Our target is a NUDIX hydrolase, from a family of enzymes that cleave nucleoside diphosphate derivatives. Its site spans strands, helices and loops, and offers an aromatic patch, exposed arginines and a cluster of glutamates.

Here is the target sequence: MTIEVPRAHQIFVNARAILWREGDNGIEYVVQVRNRPGQRQSLEFPGGTVEIHESLLTALRREVREETGLEVVEIEGRSVEHSGMESTVECLEPFAVYQTTRGFNGMGVYFRCRAEGILLAEGDGTRAIRWMPVAELAVRSSDDPDQFNAITAAVLNLMRQKELL

The binder is a nanobody, which starts as: QVQLVETGGGLVQPGGSLKLSCAASGSFFGIYYMGWYRQAPGKQRELVATMAPDGSTYSEDSVKGRFTISRDNAKNTVYLQMNSLKPEDTAVYYCNADHVFSPTKNYWGQGTQVTVSS

Predicted starting complex, target first:
């Protein structure tokens, strides 16, 4: 018999970017393809785990730079920062907050963002990243939502309800 | 930050068995795909077996039925049980941790040598 240590207090916090731009043929979004050997291929929006004492917006900018090579230049929503004697606090207006309620114990925050630069080149086929036209993203999310990880599929449903797809 | 240390390699005769261990530091297994890869002299590194965060496993056809990946969450350790070893299994075996949420966070151990010969 194994005595489980409660994990209710361990929640991984993530910052994720819905990077968009207006191209000649309509709106495009940055989509990352994870294609590891032995794993099911998975489409995702860029992002990752917030580090200790790292703000959500700092994590967002870092993850976008690391994963895409782009620099965030505009983040939708208001943000307010207050530095008190005991802490520095951010209050944010994100696009969405998500929480996994089965499986991984995580939550995260999506921000709609604009960015500048050139996407990183992908060399070995285990990961790719590209600007995907909204029309393609919409068809993929409706016809085969399982090609996206669950977190991405959920925010795509919200985006559809808001007529962003 | 994750550090991975493989142990358990060695010299074994054909048909023999070995169990490799990969001790992970500072990790929460529930957010990583754990995997074993191998690299034979003059060849590219190839996948041997992987374990998804939910515990489901995958093994390459060349080792299916002979190699089993498993884990012990209490010890923060991943294992590769290798049975019915063949000379073509000779390689350096590497442990891999691939972060679910941040695919650029992909960590490798230093490797352990497995040699299968008469």
């Amino acid at each position: 018999m194994t005595i489980e240590v409660p994990r209710a207090h361990q929640i991984f916090v993530n910052a994720r970017a819905i990077l968009w731009r207006e191209g000649d043929n309509g709106i495009e979004y940055v989509v990352q393809v994870r294609n590891r050997p032995g794993q099911r291929q998975s489409l995702e929006f860029p992002g990752g785990t917030v580090e200790i004492h790292e703000s959500l917006l700092t994590a967002l900018r870092r993850e976008v730079r690391e994963e895409t090579g782009l620099e965030v230049v505009e983040i939708e929503g208001r943000s307010v920062e207050h530095s008190g004697m005991e802490s520095t606090v951010e209050c944010l207006e994100p696009f969405a907050v998500y929480q996994t309620t089965r499986g991984f114990n995580g939550m995260g925050v999506y921000f709609r963002c604009r960015a500048e630069g050139i996407l990183l080149a992908e060399g070995d086929g285990t990961r790719a990243i590209r600007w995907m036209p909204v029309a393609e993203l919409a068809v993929r999310s409706s016809d085969d939502p399982d090609q996206f990880n669950a977190i991405t599929a959920a925010v795509l449903n919200l985006m559809r309800q808001k007529e962003l797809l | 930050q994750v550090q991975l240390v493989e142990t358990g390699g060695g010299l074994v005769q054909p048909g023999g068995s070995l169990k490799l261990s990969c001790a992970a530091s500072g990790s929460f297994f529930g957010i990583y795909y754990m995997g074993w890869y191998r690299q034979a002299p003059g060849k590219q590194r190839e996948l041997v077996a992987t374990m998804a965060p939910d515990g489901s496993t995958y093994s390459e056809d060349s080792v299916k039925g002979r190699f089993t990946i498993s884990r012990d969450n209490a010890k923060n350790t991943v294992y590769l049980q290798m049975n019915s070893l063949k000379p073509e299994d000779t390689a350096v075996y590497y442990c891999n941790a691939d972060h679910v949420f941040s695919p650029t966070k992909n960590y490798w151990g230093q490797g352990t040598q497995v040699t299968v010969s008469s």

Numbering runs sequentially along each chain, not by an antibody scheme. All the structures and outcomes here are model predictions; none comes from an experiment.

At the start, the nanobody leans mostly on CDR3. Its D98 forms salt bridges with target R34 and R36, its V100 and F101 lie against target F104, and its T104 and K105 reach the glutamates. CDR1 covers target F12, while CDR2 meets target G38 and F104. We build each design from the best so far, which we call the parent.

We begin with G30→A/N106→D, in CDR1 and CDR3, and predicted binding is reduced. In the parent, G30 only grazes target F104, and N106 only grazes target R36. The edited nanobody cannot be placed reliably on the target, and such faint contacts do not explain why.

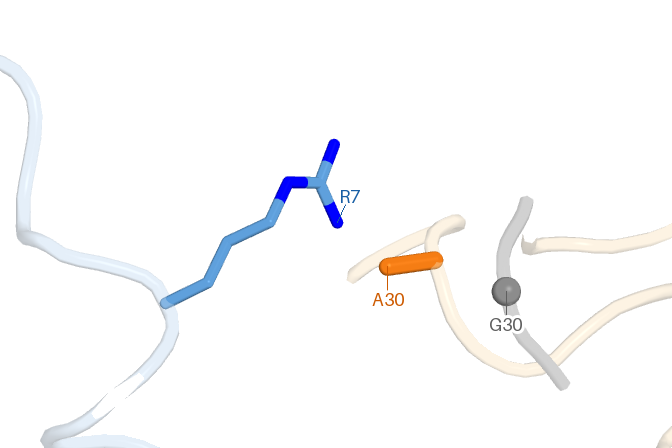
G30→A is shown with target R7, with the old side chain in gray, the new one in orange and the target in blue. In every panel, a dashed line is a polar contact in that particular model; only those that persist from model to model count as bonds in the text.

Next comes G30→S/T104→L/K105→T, in the same loops, which underperforms in silico. The parent's T104 rests against target E67, and its K105 pairs with target E63, though it also lies near the like-charged R62. No dependable pose emerges. Losing a salt bridge and putting leucine beside glutamates could both cost something, but we cannot separate the edits.

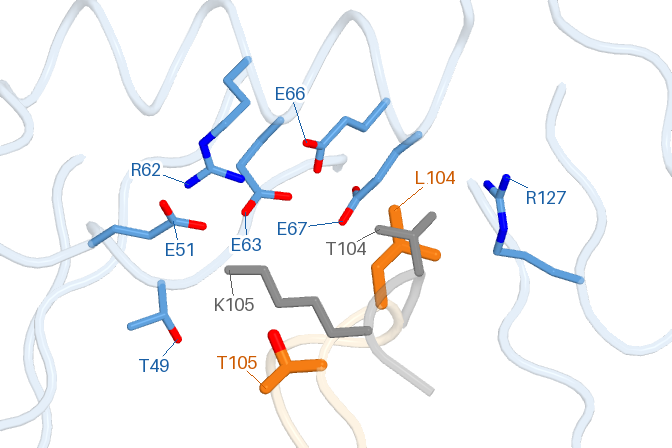
T104→L/K105→T is shown with target R62, E63, E66 and E67.

With G30→L/T104→S, predicted binding is improved. Where threonine simply lay against target E67, serine hydrogen-bonds to it through both side chain and backbone, and a small polar residue plausibly suits that acidic spot. Binder position 30 trades a faint contact with target F104 for one with R7, and binder F101 gains contact with target F12. Either edit could be responsible, and both go into the new parent.

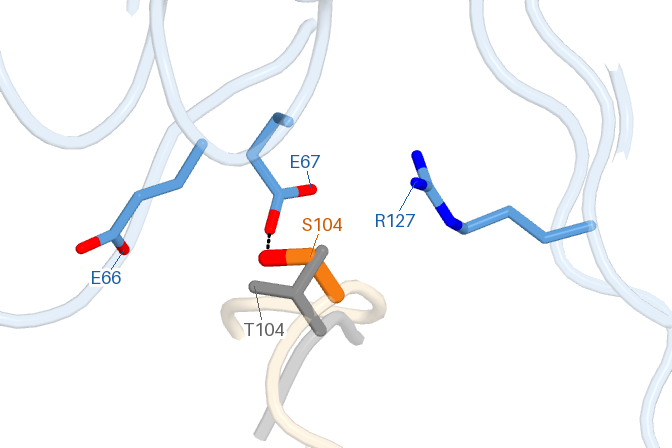
T104→S is shown with target E66, E67 and R127.

The CDR1 edit F28→G is predicted to be neutral. The phenylalanine lies against target F12, whereas glycine makes no lasting contact, so this aromatic pairing appears dispensable. The parent keeps F28.

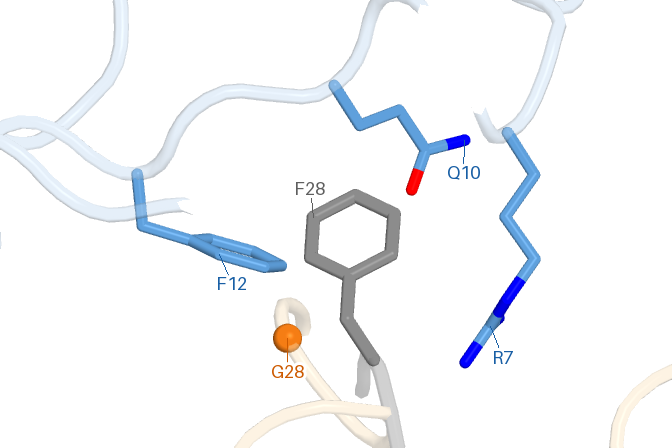
F28→G is shown with target R7, Q10 and F12.

Within CDR3, H99→F/P103→A/S104→T is predicted to be severely damaging. The parent's H99 hydrogen-bonds to target T49, its P103 nestles against target Q32, R34 and R127, and its S104 bonds to target E67. Phenylalanine lacks histidine's polar ring atoms, and alanine offers less surface than proline. Those losses may add up, but we have no reliable pose to check.

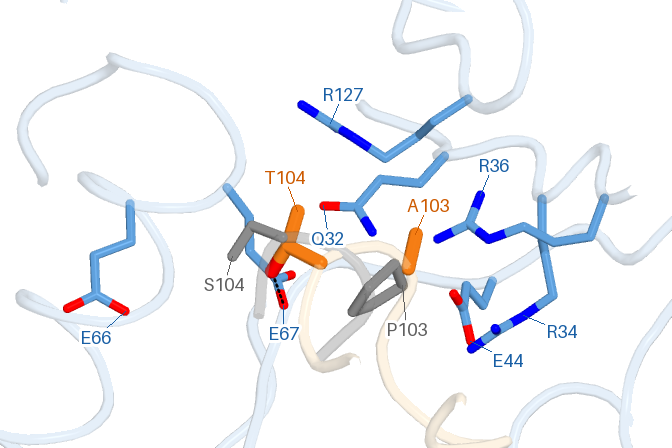
P103→A/S104→T is shown with target Q32, R34, E67 and R127.

For V100→E/K105→R, also in CDR3, the predicted effect is strongly negative. In the parent, V100 sits against target F104, and K105 forms salt bridges with target E51 and E63. The variant finds no convincing placement. Since arginine keeps the positive charge, a carboxylate beside the aromatic ring is the likelier culprit, though it is not tested alone.

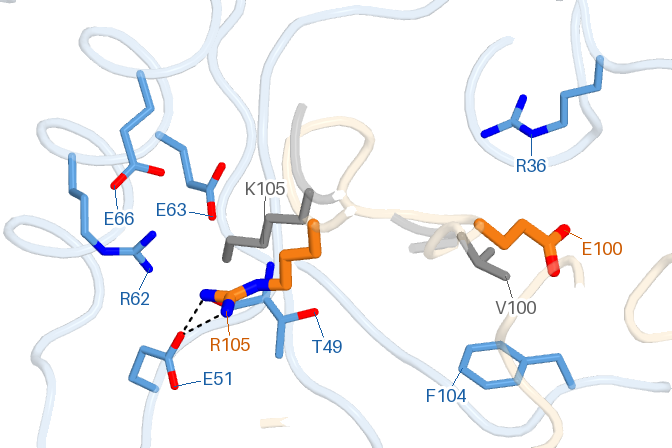
V100→E/K105→R is shown with target E51, R62, E63 and F104.

Now take L30→G/D98→S/S102→R, across CDR1 and CDR3: predicted binding is greatly reduced. The parent's L30 only brushes target R7, but its D98 pairs with target R34 and R36, and its S102 hydrogen-bonds to target E63 and the backbone of G47. The new pose is uncertain. Removing the arginines' acidic partner could explain this, as could crowding serine's place with a long side chain.

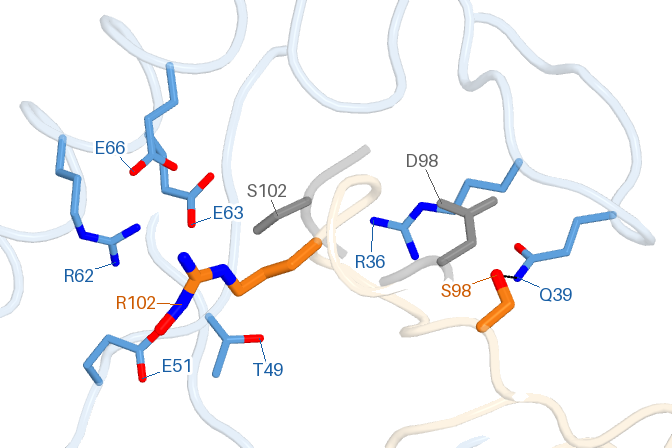
D98→S/S102→R is shown with target R36, Q39, T49 and E63.

The single CDR3 edit P103→I is predicted to be advantageous. Isoleucine keeps proline's contacts with target Q32, R34 and R127 and its backbone hydrogen bond to R36, then adds packing and a backbone bond to target E67. The branched side chain probably fits well against the nonpolar stems of these residues, and unlike proline, isoleucine has a backbone NH to donate. Although binder S104 loses a hydrogen bond to E67, this becomes the parent.

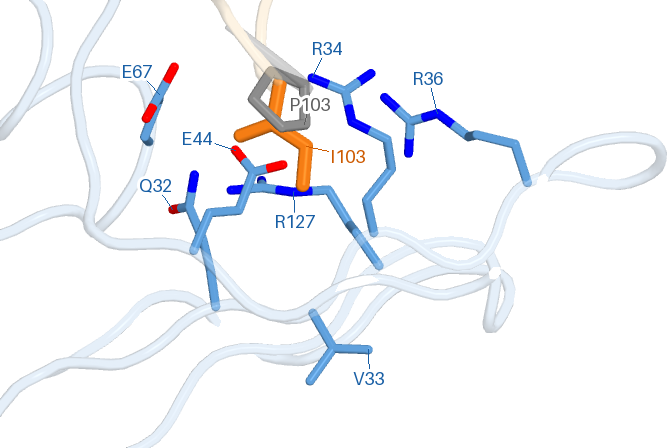
P103→I is shown with target Q32, R34, R36, E67 and R127.

Staying in CDR3, D98→G/S104→I is predicted to be highly deleterious. Glycine cannot supply aspartate's salt bridges to target R34 and R36, or its side-chain bond to Q39. Isoleucine, meanwhile, puts hydrophobic bulk where serine lies against target E66 and E67. No trustworthy pose results, and either edit could be to blame.

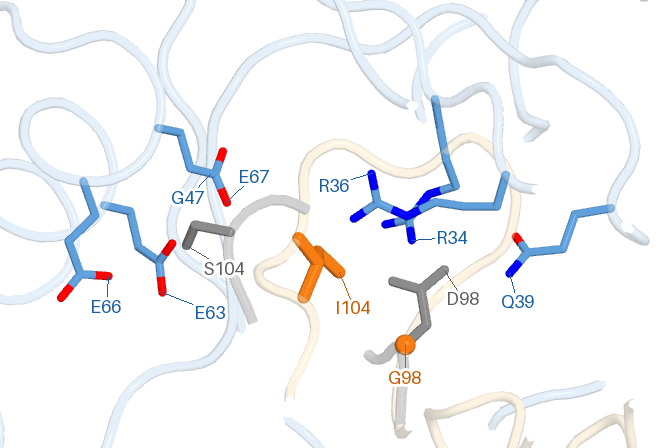
D98→G/S104→I, laid onto the parent's pose, is shown with target R34, R36, E66 and E67.

The design F28→N/I103→A underperforms the parent in silico. Binder position 28 has no stable contact before or after. Alanine at 103 still touches target R34 and bonds to E67 through its backbone, but gives up packing against Q32, E67 and R127. Nearby contacts shift too: binder D98 loses its bond to target Q39, and the backbone of binder V100 switches from target R34 to R36. The smaller side chain at 103 seems the likelier cause.

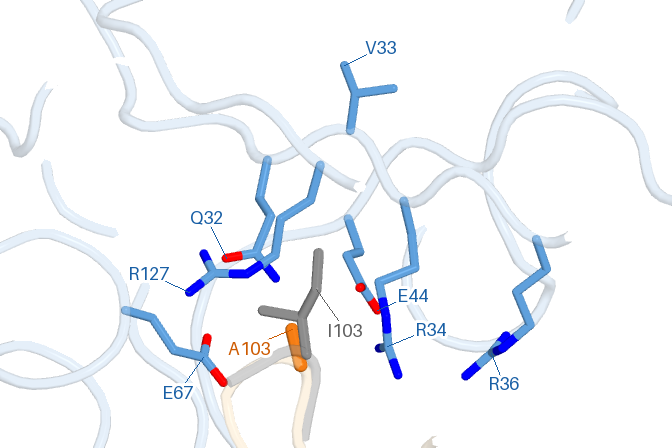
I103→A is shown with target Q32, R34, E67 and R127.

When we try I103→A/S104→T, the predicted effect is negative. Alanine keeps the backbone bonds to target R36 and E67 but loses all of isoleucine's packing. Threonine lies against target E67 and R127, where serine met E66 and E67, and binder N106 loses contact with target R36. Again the side chain at 103 appears to matter, although threonine may contribute.

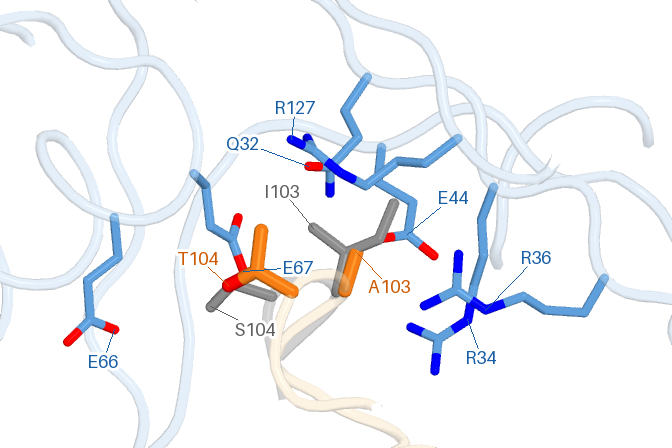
I103→A/S104→T is shown with target R36, E66, E67 and R127.

On its own, S102→I in CDR3 sharply reduces predicted binding. In this parent, serine hydrogen-bonds to the backbone of target T49; with isoleucine, the nanobody has no well-defined pose. The position probably needs a hydroxyl, a small side chain or both, which also fits the earlier result with arginine.

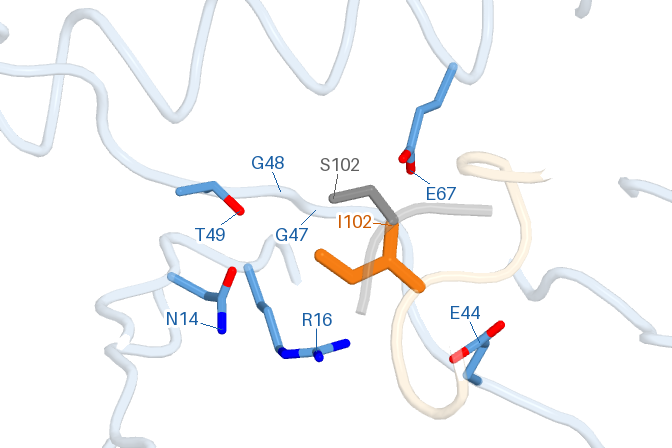
S102→I is shown with target G47, G48 and T49.

The CDR3 pair H99→N/F101→W is predicted to be beneficial. Asparagine keeps histidine's backbone bond to target R34 but loses the bond to T49. Tryptophan retains phenylalanine's contacts with target N14, R16 and F104, loses F12, and reaches target N105, G106 and I151. The larger ring plausibly fills this patch better, though its effect is not isolated. Both edits pass into the parent.

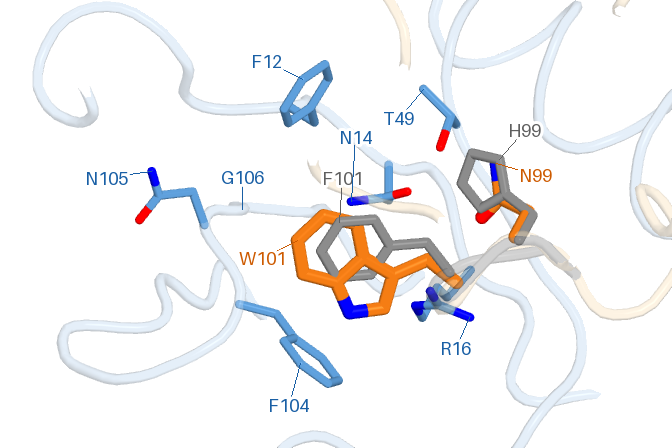
H99→N/F101→W is shown with target N14, T49, F104, N105 and G106.

With L30→G/I103→P, which restores two starting residues, predicted binding is greatly reduced. The parent's L30 lightly touches target Q10 and F12, while its I103 lies among target Q32, R34, E67 and R127. The variant cannot be placed with confidence. Proline probably forfeits the backbone bond to E67, but the starting design holds a pose with both these residues, so context seems to matter too.

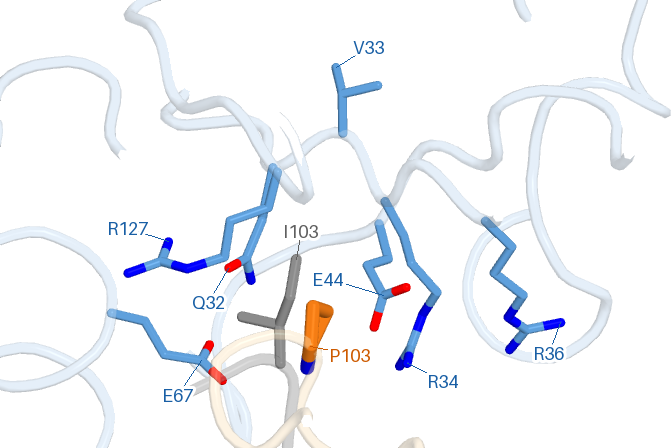
I103→P is shown with target Q32, R34, R36, E67 and R127.

Turning to CDR1 and CDR2, F28→G/I31→A/T57→I outperforms the parent in silico. Before and after, binder position 28 grazes target F12, position 31 rests against it, and position 57 makes no lasting contact. The gain appears elsewhere, as binder A52 and D54 now meet target F104. Trimming CDR1 may let CDR2 settle closer, or I57 may adjust that loop. All three edits are kept.

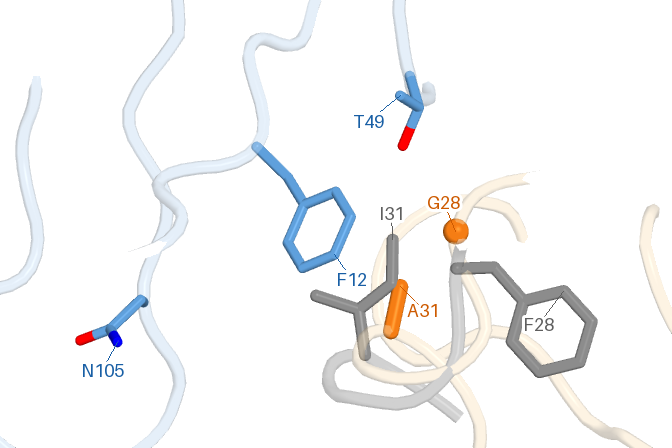
F28→G/I31→A is shown with target F12, T49 and N105.

That design is our best overall, with a confidently modelled interface and predicted binding greatly improved over the start. It carries F28→G/G30→L/I31→A/T57→I/H99→N/F101→W/P103→I/T104→S.

Its sequence is: QVQLVETGGGLVQPGGSLKLSCAASGSGFLAYYMGWYRQAPGKQRELVATMAPDGSIYSEDSVKGRFTISRDNAKNTVYLQMNSLKPEDTAVYYCNADNVWSISKNYWGQGTQVTVSS

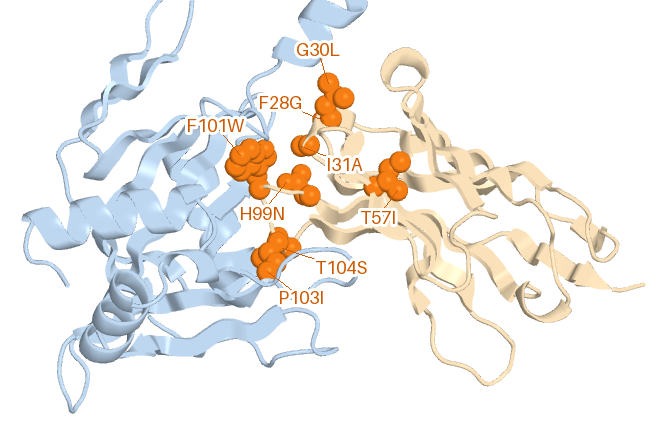
The whole final complex is shown with the target in pale blue, the binder in pale orange and side chains that differ from the start as orange spheres.

So what does this target want from a binder? The predictions favor an interface carried by CDR3, with backbone hydrogen bonds to target R16, R34, R36 and E67. The clearest evidence, from single edits, supports a small, polar serine at binder position 102, facing the backbone of target T49, and a branched, hydrophobic isoleucine at 103, against target Q32, R34, E67 and R127.

Combined edits suggest the rest. The favored binder has aspartate at 98 for target R34 and R36, valine at 100 and tryptophan at 101 for the patch around target F104, and serine at 104 beside the glutamates. Around that core, its L30 lies against target R7, Q10 and F12, small residues suffice at 28 and 31, and CDR2 closes on target F104.

The predictions argue against bulk at binder position 102 and against alanine or proline at 103. With less certainty, because those edits never come alone, they also disfavor removing the binder's acid at 98, adding one at 100, or placing a large hydrophobic side chain at 104.